Engineer: The target is glucose-1-phosphate thymidylyltransferase from Streptomycetaceae.

Target sequence: MKALVVPASGPVLPHVLRGIADAGVVDVGVVVAGPDDGVRTEAGDGSRFGISVTYVPGHQGRAGTLDAVRSAREWLADDDFVLCAGDGFPDGGIGGQLEEFRVRRPAAQIVAARIAGPPPWEVYFFTSALHTAVEAVGPAAGNGPELSDALRWLYDRGLGVTACAGPVRECGEPGGHGSPRGAAEAGSVGG

Starting minibinder: MLYIVLAEKGDEYFSAKIVDTEDEDEVTLEFEDGSTITVDLDEEEGVYTNEDYRVNLKGAIKI

Here is the predicted structure of the unmutated complex.
Amino acid sequence: MKALVVPASGPVLPHVLRGIADAGVVDVGVVVAGPDDGVRTEAGDGSRFGISVTYVPGHQGRAGTLDAVRSAREWLADDDFVLCAGDGFPDGGIGGQLEEFRVRRPAAQIVAARIAGPPPWEVYFFTSALHTAVEAVGPAAGNGPELSDALRWLYDRGLGVTACAGPVRECGEPGGHGSPRGAAEAGSVGG
Amino acid sequence: MLYIVLAEKGDEYFSAKIVDTEDEDEVTLEFEDGSTITVDLDEEEGVYTNEDYRVNLKGAIKI
């Protein structure tokens, strides 16, 4: 099991790395978009977190989660991995979701927040089946594909795209809504 | 558009897709095994429910 981290612009990277380490994932790739983002200073070699950090060069410009997976292709090889993106990490960690993934092994397992509205983070568990989907949806040129397009490609082929429960729901939810209009798009956080 | 949600039954959660319906007060979900349920808007709680399930559509994931 590897972890691929797409760092946000905020100061959350140490929190994310500690959360990954607490789940027992020690082989961590961190996507870097340039020489000046401070990511290398915050993560170092990972030893202060009890992990091993490999830096993965991302593309210039709009680095999304799909592009991060593409950039990490050689490092990921055929390993299962967790993708962590956005400005935060699930409260209570990802240990339970990782256990669920190890049992079921869908092509993609999406951590769904149990609170109202989209979370500031994205967490996905993938088998190597994702790489076939990423290649099939093509390069991120022009009005190019997003991670959601690769997830849809996997789903349409019956390879398993499932949601799993994330953080415990807080009390005191707001009044009712009608439709799925408030839905979050997969791959919209990050980059 | 495809939307994936969690359907809560007791302490368990099940992955389902939203079947697109025109009725805003009623939503049909299809589970991984192909079975379906219908849930109705509970205006007091702000979620969709039936006898067995509770679903918060704000947690839906678009793919």

All structures and binding effects here are computed predictions, not experimental measurements.

What does L6I/I61E do to the starting design, our reference?

Analyst: It is predicted to weaken binding greatly. Binder Leu6 lies against target Ala112, Ala163, Cys164 and Ala165, and binder Ile61 against target Ile110 and Ala112. The mutant cannot be placed reliably. A charge probably suits this nonpolar patch poorly, though reshaping position 6 could also hurt.

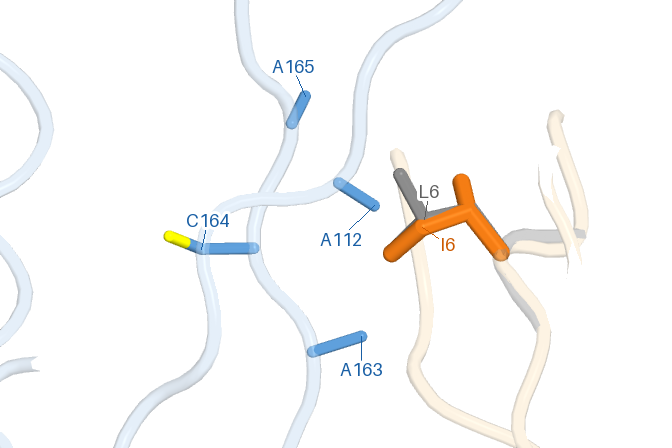
L6I is shown near target Ala112, Ala163, Cys164 and Ala165, with the old side chain gray, the new orange and the target blue. These views use one predicted model apiece and draw its polar contacts as dashes; some don't hold up in repeat predictions, and the text doesn't count them.

Engineer: And E32H/K62Y?

Analyst: The modelled interface deteriorates sharply, leaving no dependable pose. Binder Glu32, in a loop, forms a salt bridge with target Arg104 and touches Thr162, while binder Lys62 only grazes target Ser148. Histidine cannot supply that negative charge, which may contribute.

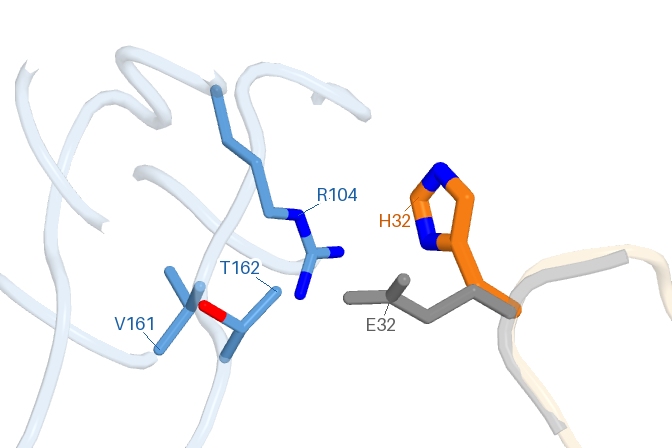
E32H appears beside target Arg104 and Thr162.

Engineer: What about V5A/E45P/Y48F/I63T?

Analyst: It is predicted to be strongly deleterious. Of these binder residues, only terminal Ile63 has steady contacts, with the target's helical Leu151, Arg152 and Tyr155. Threonine offers less nonpolar surface, but the mutant's placement is uncertain and the other mutations could disturb the fold.

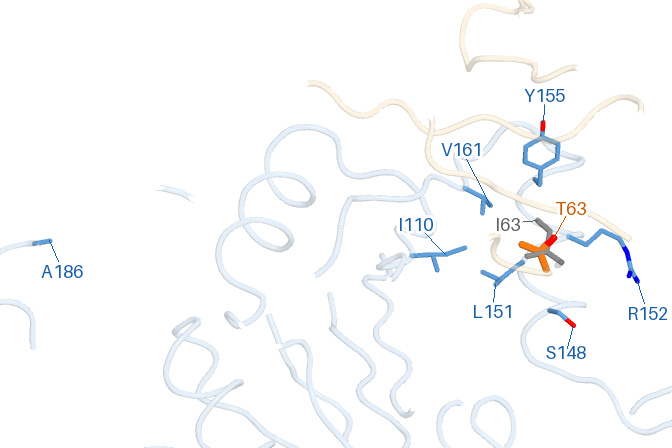
I63T is drawn with target Leu151, Arg152 and Tyr155.

Engineer: How does A60F fare?

Analyst: It is predicted to diminish binding severely. Binder Ala60, in a loop, has no lasting target contact. Phenylalanine merely brushes target Ala183 and Ala184, and the binder shifts, perhaps because the ring is hard to accommodate.

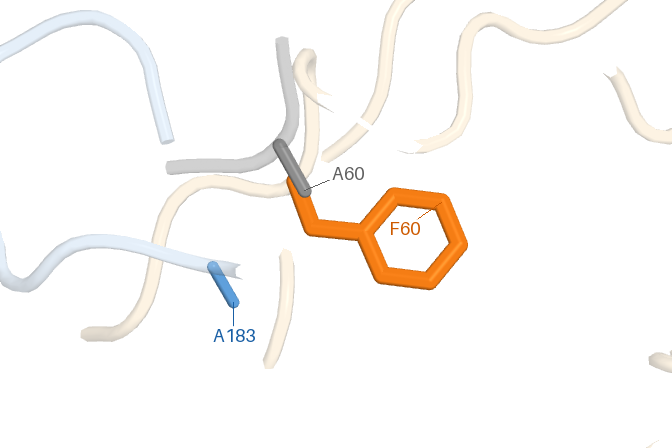
A60F is shown near target Ala183.

Engineer: And L6Y/N56R/L57G/I61D?

Analyst: Binding is predicted to weaken greatly, with no credible pose. Binder Leu6 and Ile61 give way to a bulky ring and a charge, both plausibly mismatched to the target's nonpolar strands. Binder Asn56 only skims target Ala116 in the reference, and binder Leu57 has no steady partner.

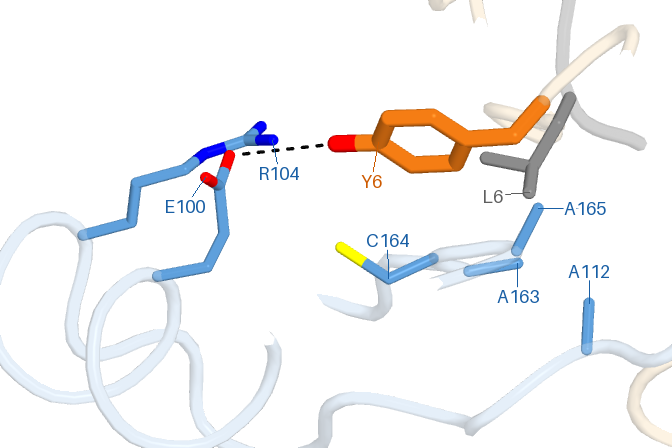
L6Y appears with target Ala112, Ala163, Cys164 and Ala165.

Engineer: What comes of K17V/E24P/G46A/K62R?

Analyst: The modelled interface deteriorates badly. In the reference, binder Lys17 rests on target Tyr155, binder Lys62 hardly reaches the target, and the other two lack steady contacts. The mutant has no trustworthy pose, so the cause is unclear.

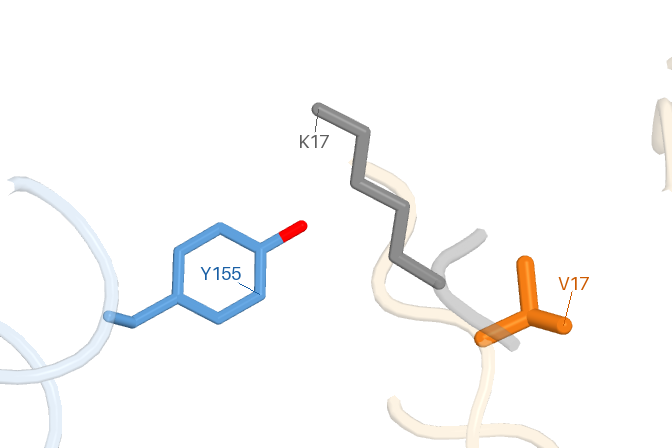
K17V is drawn beside target Tyr155.

Engineer: And L2P/V47T?

Analyst: This pair is predicted to be highly deleterious. Binder Pro2 keeps leucine's contacts with target Arg152 and Tyr155, and position 47 stays unengaged. The pose moves: binder Ile4 gains target Thr162 and Ala163, while binder Ile63 trades target Arg152 for Val161. Proline, lacking a backbone NH, may distort the first strand.

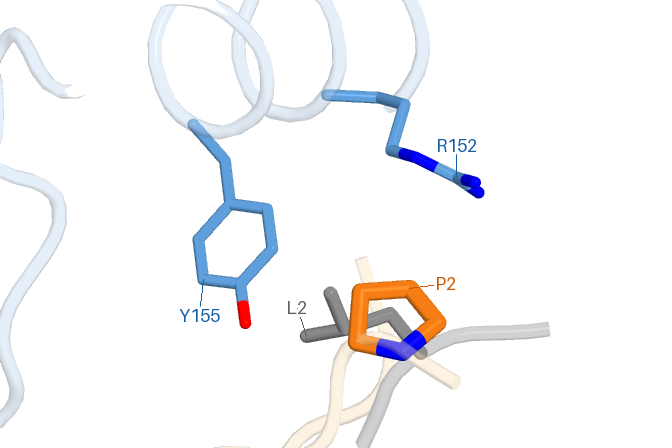
L2P is shown with target Arg152 and Tyr155.

Engineer: What about S15K/D40P/K58V/K62R?

Analyst: It is predicted to diminish binding sharply, and no reliable arrangement emerges. Binder Ser15, on the second strand, fits against target Thr162 and hydrogen-bonds to the backbone of Ala163, so lysine may be too long there. The other replaced residues have marginal contacts at most.

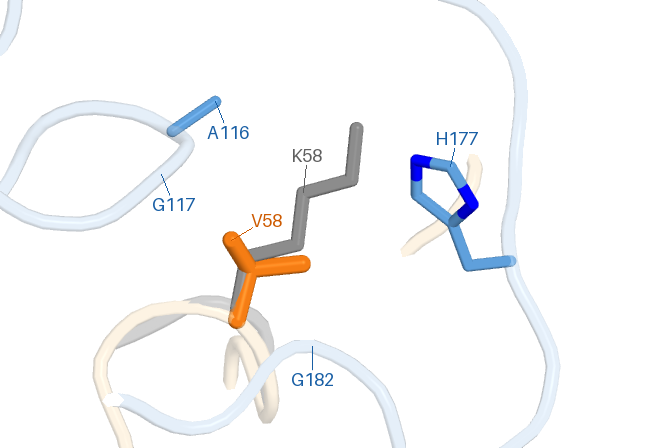
K58V appears near target Ala116 and Gly117.

Engineer: And I63S alone?

Analyst: It is predicted to weaken binding greatly, leaving the pose unresolved. Small, polar serine presumably cannot replace isoleucine against target Leu151, Tyr155 and the stalk of Arg152. That also fits the earlier threonine mutant.

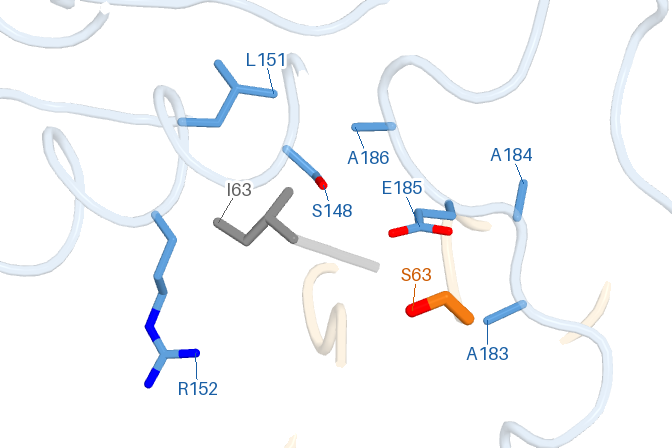
I63S is drawn with target Ser148, Leu151 and Arg152.

Engineer: How about E8T/E45K?

Analyst: The modelled interface deteriorates. Neither position holds a steady target contact before or after, although the binder moves and its Ile4 reaches target Tyr155. The contacts don't explain the loss.

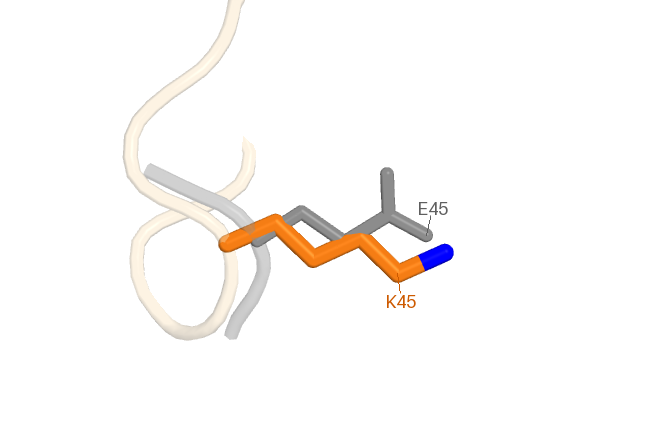
E45K is shown with no target residue close enough to draw.

Engineer: What does K17V/G59N do?

Analyst: It is predicted to boost binding and becomes the reference. Binder Val17 retains lysine's contact with target Tyr155. In a shifted pose, binder Asn59 hydrogen-bonds to the backbone of target Ala113, Ile115 and Gly117, where glycine had no steady contact. An amide suits an exposed loop backbone, making this a plausible source of the gain, though neither mutation is tested alone.

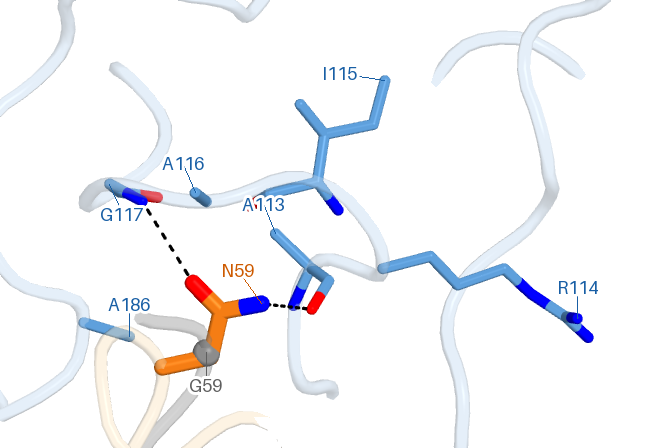
G59N appears beside target Ala113, Ile115 and Gly117.

Engineer: And S15G/E32A?

Analyst: This mutant is predicted to be strongly deleterious. Binder Gly15 loses serine's bond to target Ala163, and binder Ala32 loses contact with target Thr162. Farther away, hydrogen bonds disappear from binder Tyr13 to target Arg114 and from binder Asn59 to target Ile115 and Gly117. Trimming both side chains seems to loosen the wider interface.

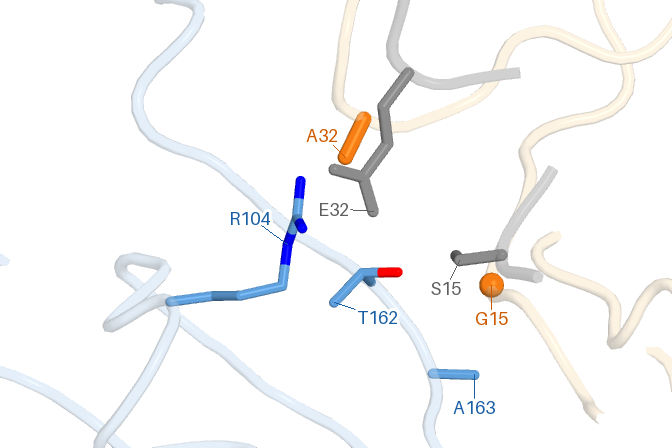
S15G/E32A is drawn with target Arg104, Thr162 and Ala163.

Engineer: What about V47L?

Analyst: The modelled interface improves, making this the reference. On the binder's fifth strand, leucine reaches target Ile115, which the shorter valine did not, probably adding useful hydrophobic burial. Binder Glu8 also meets that residue, and binder Ser15 and Glu32 now hydrogen-bond to target Thr162. In exchange, binder Tyr13 and Asn59 lose their respective bonds to target Arg114 and Ile115.

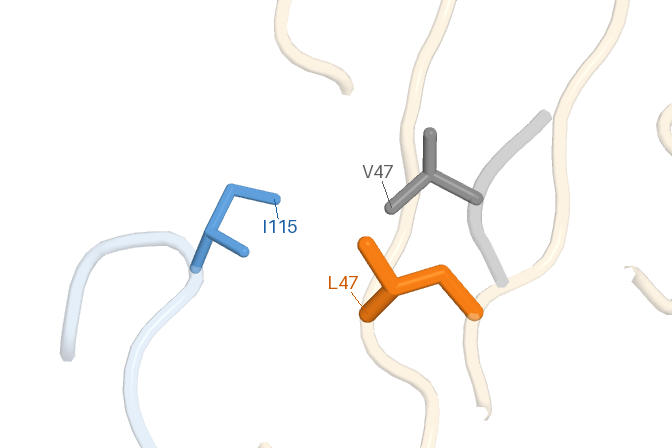
V47L is shown beside target Ile115.

Engineer: And E8Y/Y13D/S15L/N59L?

Analyst: Binding is predicted to diminish steeply. The leucines cannot make the side-chain hydrogen bonds that ran from binder Ser15 to target Thr162 and Ala163, and from binder Asn59 to the backbone of target Arg114 and Ala116. The pose changes, binder Tyr8 meets target Arg114 instead of Ile115, and binder Asp13 only grazes tyrosine's former partners. Binder Leu47 also leaves target Ile115.

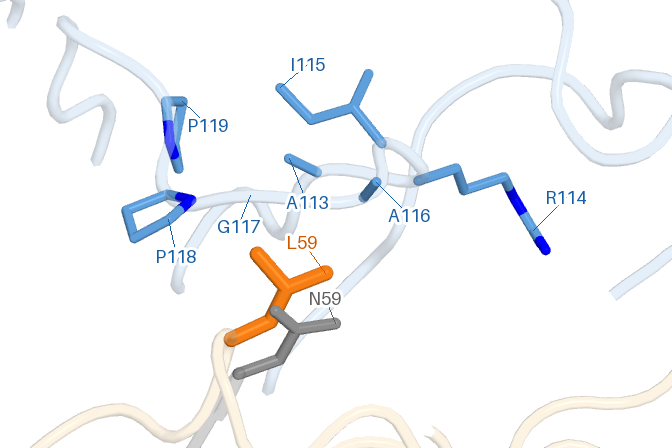
N59L appears with the target loop from Ala113 to Pro119.

Engineer: How does M1S/E8Q/Y13D/E26K fare?

Analyst: It is predicted to strengthen binding and becomes the reference. Binder Asp13 keeps tyrosine's contacts with target Arg114 and Ala165 and adds a salt bridge to the arginine. Binder Gln8 stays on target Ile115, positions 1 and 26 remain peripheral, and binder Asn59 gains contact with target Ala113. The charge pairing may help, but it is absent from the previous Y13D mutant, so it seems to depend on context.

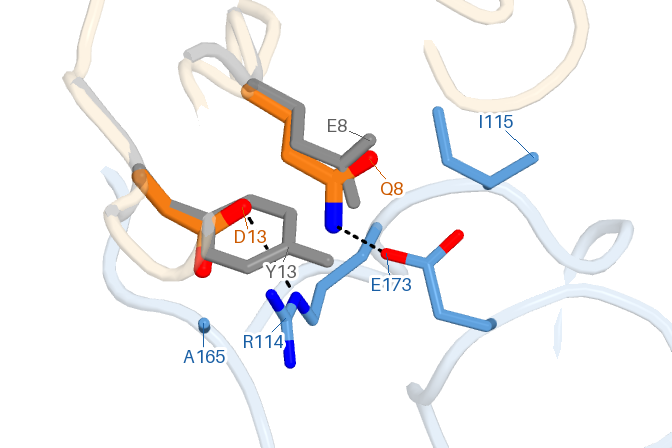
Y13D/E8Q is drawn with target Arg114, Ile115 and Ala165.

Engineer: And S15F/N59E/I61V/K62Y?

Analyst: The modelled interface deteriorates greatly. In a shifted pose, binder Phe15 touches the target strand without serine's hydrogen bonds, and binder Glu59 swaps backbone bonds for a salt bridge with target Arg114. Binder Val61 no longer reaches target Ile110 and Ala112, and binder Tyr62 finds no steady partner. Several losses could contribute.

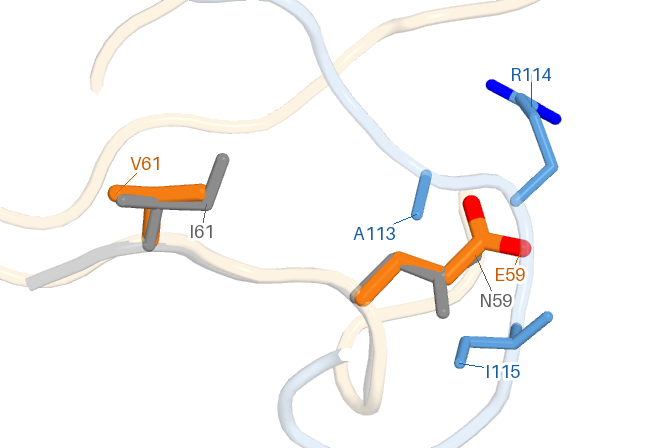
N59E/I61V is shown with target Ala113, Arg114 and Ile115.

Engineer: Which design is best overall?

Analyst: The one carrying M1S/E8Q/Y13D/K17V/E26K/V47L/G59N. Together these mutations are predicted to strengthen binding greatly over the start, with a confidently modelled interface.

Final sequence: SLYIVLAQKGDEDFSAVIVDTEDEDKVTLEFEDGSTITVDLDEEEGLYTNEDYRVNLKNAIKI

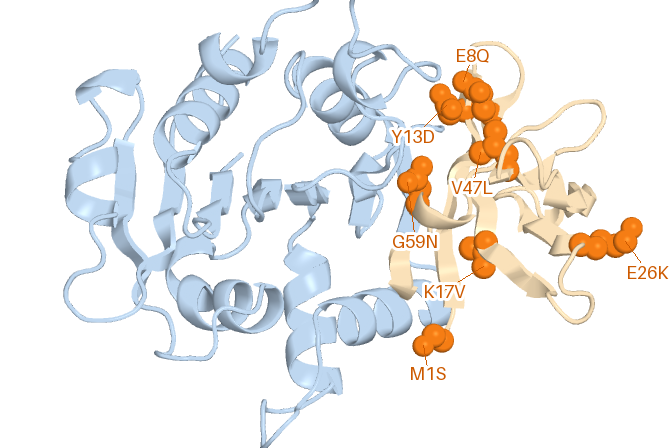
The final complex shows the target in pale blue, the binder in pale orange and the mutated side chains as orange spheres.

Engineer: What does this target want from a binder?

Analyst: The predictions favor a nonpolar strand face: binder Leu2, Val17 and Ile63 around target Tyr155, and binder Ile4, Leu6 and Ile61 on the target's strands. They also favor leucine at binder position 47, long enough to reach target Ile115.

Around that face, they favor a small hydroxyl at binder position 15 for target Thr162 and Ala163, an amide at 59 for the target's loop backbone, and acids at 13 and 32 facing target Arg114 and Arg104.

They disfavor a small polar residue at binder position 63 and a bulky ring at 60. Less certainly, since these mutations come in combinations, they argue against charge or shortening at 61, proline at 2, and replacing binder Leu6, Ser15, Glu32 or Asn59.